Our starting design was a 91-residue helical minibinder set against acyl carrier protein. The structures, and the effect of every mutation, were computed rather than measured.

Target sequence: MEVFEEVRDVVVEQLSVAPDAVKIDSKIIEDLGADSLDVVELVMALEEKFGIEIPDSEAEKLISIKDVVTYIENLNKNK

Starting binder: SLLMEAALLFVLFLRELEMGLDKNAYERMREGSRKILREYEGSDVMEAIEEIARIALRAARKISKAESREEARRYVLEAIREVREVLRRNQ

Predicted complex (target, then binder):
Amino acid sequence: MEVFEEVRDVVVEQLSVAPDAVKIDSKIIEDLGADSLDVVELVMALEEKFGIEIPDSEAEKLISIKDVVTYIENLNKNK
Amino acid sequence: SLLMEAALLFVLFLRELEMGLDKNAYERMREGSRKILREYEGSDVMEAIEEIARIALRAARKISKAESREEARRYVLEAIREVREVLRRNQ
Repeated sequence: MEVFEEVRDVVVEQLSVAPDAVKIDSKIIEDLGADSLDVVELVMALEEKFGIEIPDSEAEKLISIKDVVTYIENLNKNK
Repeated sequence: SLLMEAALLFVLFLRELEMGLDKNAYERMREGSRKILREYEGSDVMEAIEEIARIALRAARKISKAESREEARRYVLEAIREVREVLRRNQ
């Protein structure tokens, strides 16, 4: 939930979407209107926000907001 | 589109070079760009792909001289903006 709110803030800023359009099950390209370069920029913004590195092999698996939140939460647990 | 596909290949390669703070980024981009350009040889968007390659080469040279991840990251973001302009002109 708290990670979700932080992710939502980044998504709203990067994709210029309304906060209430961003739901846990929202698909970044299909539902939020991102193109492939928007996804790259979003990943870079997430890395900066959370102080992490997201390899391209992991980034390609991040289809939905849930995927992003789960990835970040798992990094926090596995430290 | 073929042009977006090529753009993504160059941008993701720049990301890899930025993440490693690779001092050999320019030479690696020179090698990588030749392989990518060969893949798209003869396409109707080849001139645009070549322009994107030049953008990537300039960015890779800046990355090779960058003193921090933050500096290298800025060069990747600048390159993405230039690539988007090429895409806009070719839609």

Binder helices 1 and 4 lay against a target helix that mixes exposed hydrophobic and acidic residues. The binder's M4 and V11 touched target L37, L8 met S36, V76 and L77 covered M44, and I80 leaned on E41.

Binder R15 lay across target V40 and M44, paired with E47 and hydrogen-bonded to the I54 backbone. Binder M19 and R69 met target E53, R73 engaged M44 and E47, and R84 reached D35, L37, D38 and E41.

## Variant 1: L8I

L8I left predicted affinity about level and was not kept. On helix 1, isoleucine retained leucine's contact with target S36 and added L37, but the extra packing brought no evident benefit.

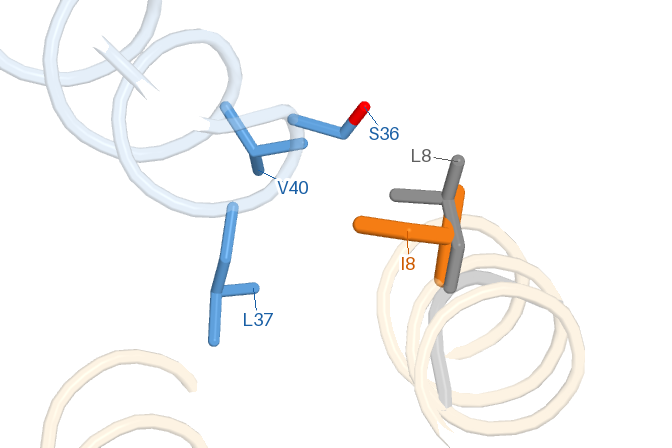
L8I near target S36, L37 and V40, with the old side chain gray, the new one orange and target residues blue. In every panel, a dashed line is a polar contact in that particular model; a bond that most other predictions lack is treated as absent in the text.

## Variant 2: R15K+M19P

R15K+M19P was predicted to bind far worse. These helix 1 residues had spanned target V40, M44, E47, E53 and I54, but the variant could not be placed reliably. Lysine is shorter than arginine and proline disrupts helices, so either could have contributed.

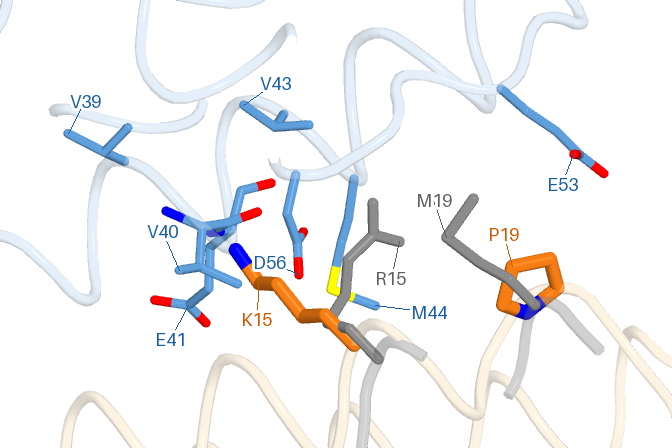
R15K+M19P laid onto the earlier pose, near target V40, M44, E53 and D56.

## Variant 3: M4F+R69N

The pair M4F+R69N was inferior by the score, and its placement was uncertain. A rigid ring replaced the flexible methionine beside target L37, while helix 4 lost the charge that had paired with target E53. Their effects could not be separated.

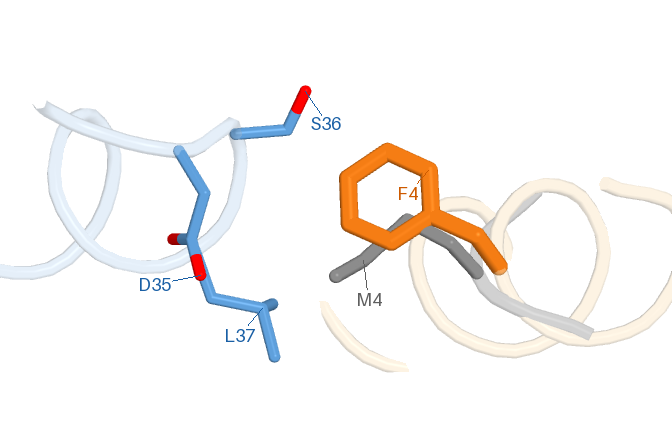
M4F from this variant, laid onto the earlier pose near target D35, S36 and L37.

## Variant 4: L12F

L12F was predicted to be tolerated, without a gain. Leucine on helix 1 had only grazed target V40 and D56. The larger ring rested against both, and binder L8 reached target L37, yet the starting design stayed in front.

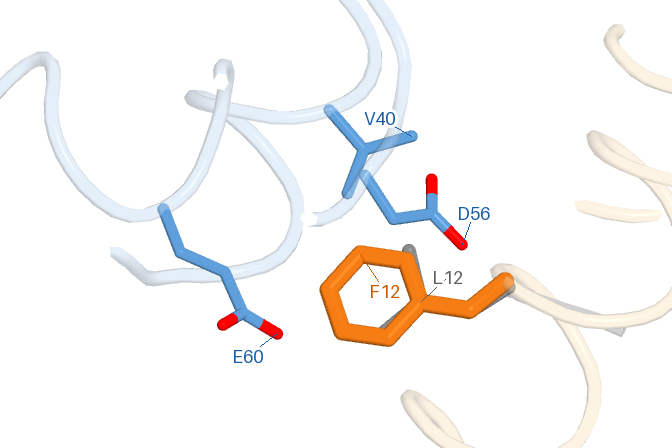
L12F near target V40, D56 and E60.

## Variant 5: R15K

On its own, R15K was predicted to destabilize the complex. No dependable binding arrangement emerged, although the charge was preserved. Arginine's reach and flat, hydrogen-bonding tip probably let it cover target V40 and M44 while holding E47 and the I54 backbone.

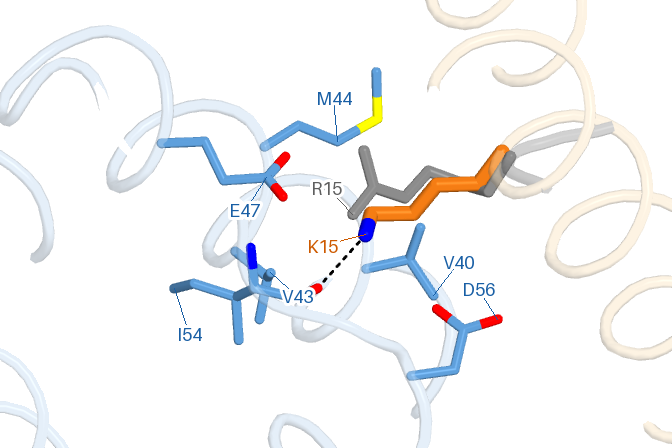
R15K near target V40, M44, E47 and I54.

## Variant 6: M19R+R84K

With M19R+R84K, predicted affinity rose, making this the best design so far. Binder R19 kept methionine's contact with target E53, added salt bridges to E53 and D56, and took over the I54 backbone hydrogen bond from R15. On helix 4, K84 held target L37, D38 and E41 but gave up D35. The new charge beside an acidic patch was a plausible cause, though neither mutation was tested alone.

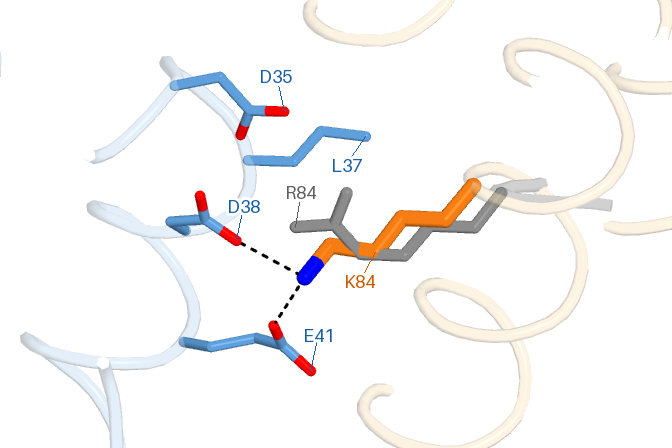
R84K near target D35, L37, D38 and E41.

## Variant 7: E16Q

E16Q proved superior by the score and joined the previous pair in the best design so far. The helix 1 glutamate had made no lasting target contact, and glutamine only brushed target D56. Removing a negative charge near that aspartate may have eased repulsion.

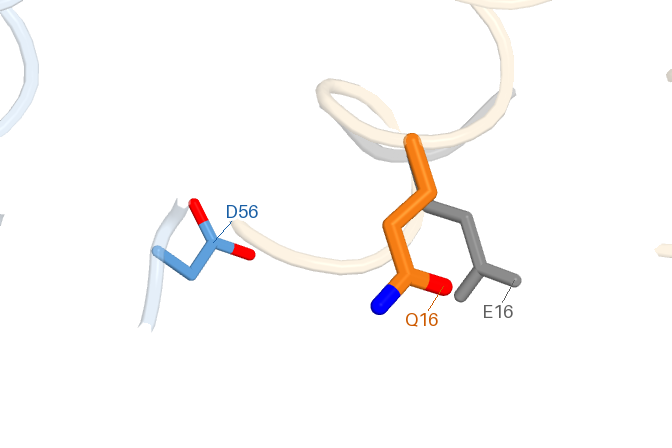
E16Q near target D56.

## Variant 8: R54E

R54E was predicted to be advantageous and was carried forward too. Neither side chain at this binder helix 3 position made steady contact with the target. Elsewhere, binder R19 formed a salt bridge to target E53 that the preceding model lacked, while R69 stopped packing against E53. These indirect shifts left the gain unexplained.

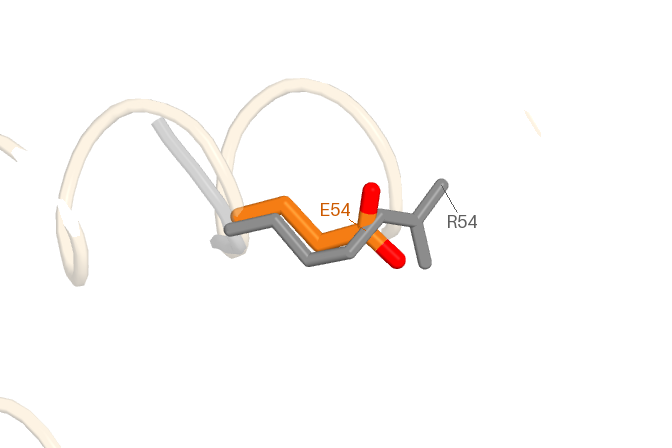
R54E, with no target residue close enough to be drawn.

## Variant 9: L87V

Predicted binding hardly moved with L87V, so leucine stayed. Both side chains on helix 4 merely skimmed target L37, suggesting that size mattered little at this edge. Binder M4 also picked up a contact with target S36.

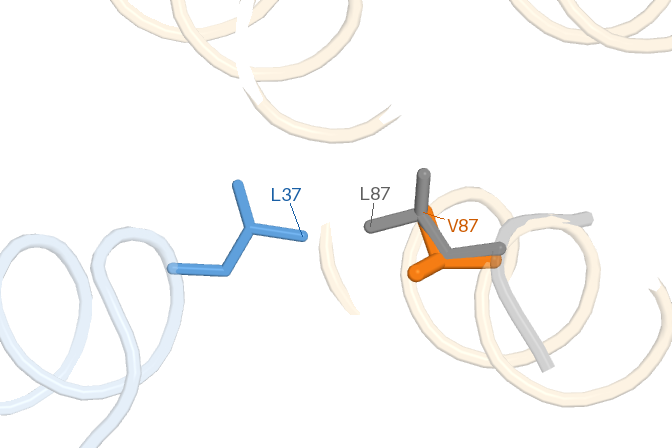
L87V near target L37.

## Variant 10: R81E

R81E scored about level with the best design so far and was set aside. The helix 4 arginine had no regular target partner. Glutamate brought a like charge close to target E41, but any repulsion was apparently too weak to matter.

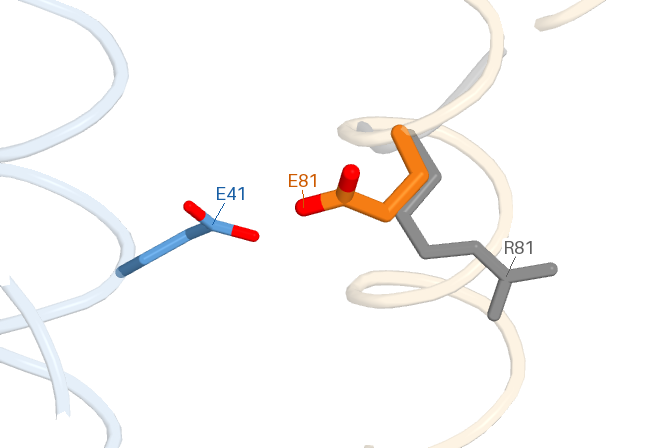
R81E near target E41.

## Variant 11: L9R

L9R made no appreciable difference to predicted affinity and was not adopted. This helix 1 position engaged the target with neither leucine nor arginine, so the added charge had no partner there.

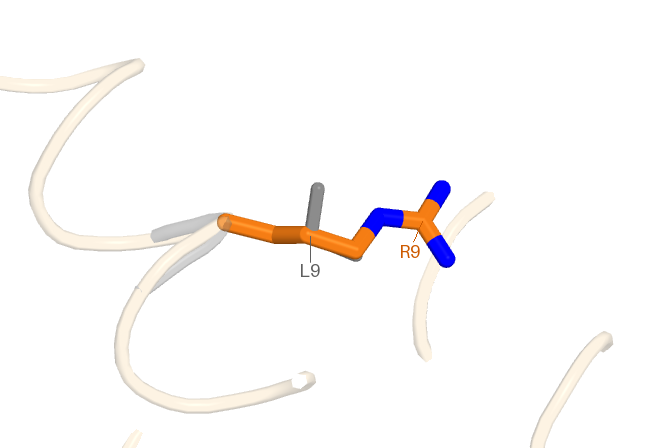
L9R, with no target residue close enough to be drawn.

## Variant 12: K65R

The prediction for K65R was neutral, and lysine remained. The swap preserved the charge at a helix 3 position that stayed clear of the target in both designs.

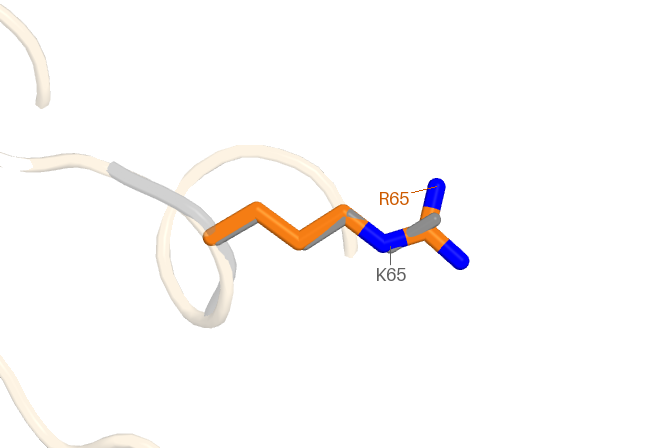
K65R, with no target residue close enough to be drawn.

## Variant 13: R73P

R73P was predicted to be damaging. By now, binder R73 lay against target M44 and E48, hydrogen-bonding to the M44 backbone and pairing with E48. Proline kept only a glancing touch on M44 and may also have strained helix 4. A new salt bridge from binder R19 to target E47 did not make up the loss.

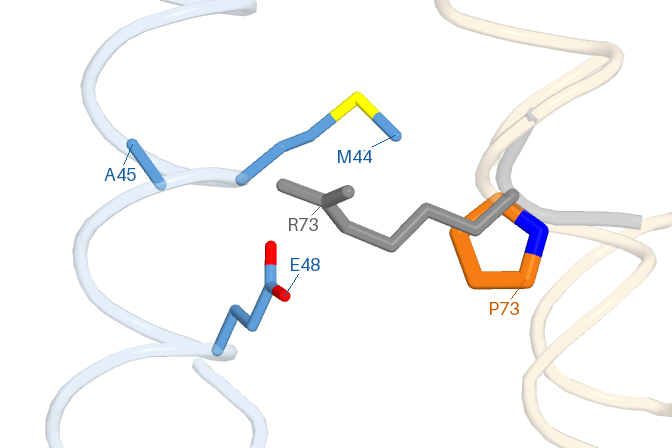
R73P near target M44, A45 and E48.

## Variant 14: R19I+R73Y

Predicted affinity fell sharply with R19I+R73Y. Binder I19 scarcely reached target E53, losing the salt bridges to E53 and D56 and the I54 backbone bond. Binder Y73 preserved the M44 and E48 contacts, with a hydrogen bond replacing the salt bridge. Binder R15 also slipped off target V40, while M4 and V83 gained packing. Losing two positive charges against acidic surface probably hurt, though each mutation's share was unknown.

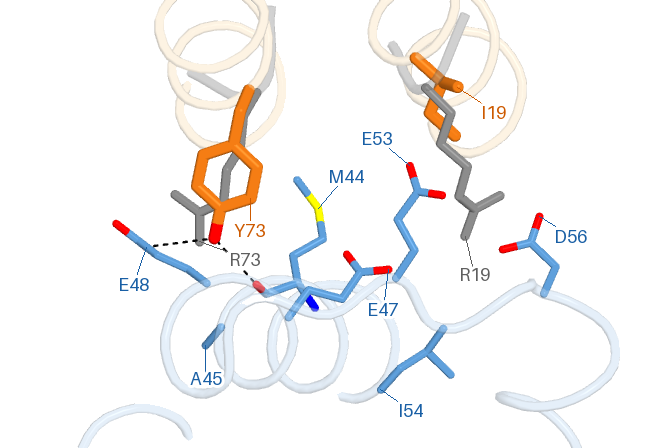
R19I+R73Y near target M44, E48, E53, I54 and D56.

## Variant 15: L77R

L77R was predicted to bind about as well as the best design so far and did not replace it. On helix 4, packing against target M44 gave way to a salt bridge with E48. Binder R19 gained a bridge to target E47, while R73 lost its M44 backbone bond. Gains and losses may have cancelled.

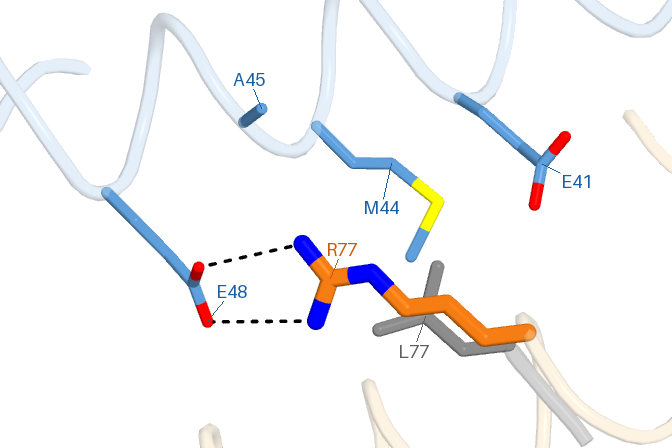
L77R near target E41, M44, A45 and E48.

## Variant 16: R15V+R73M

R15V+R73M was predicted to destabilize the complex severely. Binder V15 made only faint contact with target V40 and M44 and lost E47. Binder M73 still covered target M44 and E48, but without the polar bonds. Binder R19 and R69 both picked up target E47, though R19 stopped packing against E53. The outcome suggested that hydrophobic side chains could not replace both arginines together.

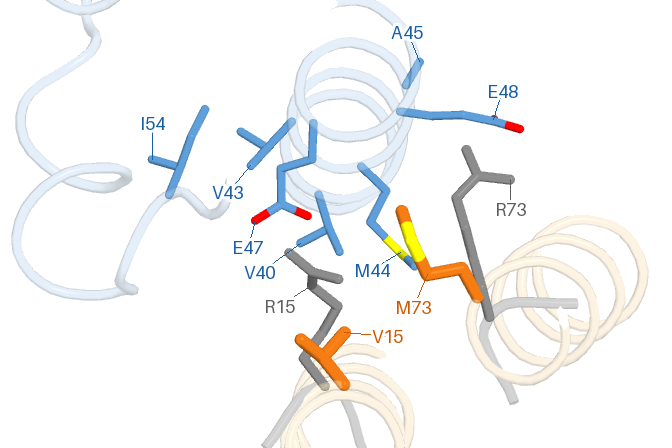
R15V+R73M near target V40, M44, E47 and E48.

## What this target wants

The best design overall was variant 8, carrying E16Q+M19R+R54E+R84K. It was far superior to the start by the score, with a confidently predicted interface.

Final binder: SLLMEAALLFVLFLRQLERGLDKNAYERMREGSRKILREYEGSDVMEAIEEIAEIALRAARKISKAESREEARRYVLEAIREVKEVLRRNQ

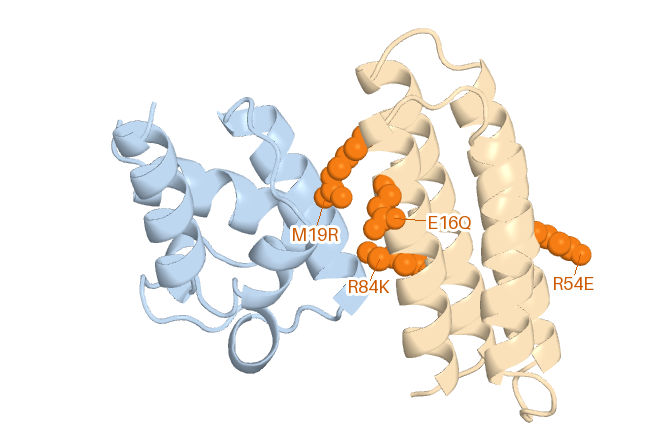
The final complex, with the target pale blue, the binder pale orange and the side chains that differ from the start as orange spheres.

The predictions favored hydrophobic cover for the target's exposed helix. Binder M4, L8 and V11 lay over target S36 and L37, V76 and L77 over M44, and I80 against E41. Extra packing at binder positions 8 and 12 gained nothing, and position 77 tolerated arginine.

Around that cover, they favored long, positive side chains that both packed and paired with acids. Binder R15 served target V40, M44 and E47, R19 served E53, D56 and the I54 backbone, and R73 served M44 and E48. Binder R69 paired with target E53, and K84 with D38 and E41. The case for arginine was clearest at position 15, where even lysine fell short, while the evidence at 19, 69 and 84 came only from paired mutations.

The predictions also preferred neutral glutamine at binder position 16 and, for unclear reasons, glutamate at 54. They argued against proline in the contact helices, against trading interface arginines for uncharged residues, and against expecting a benefit from positive charge with no target acid in reach.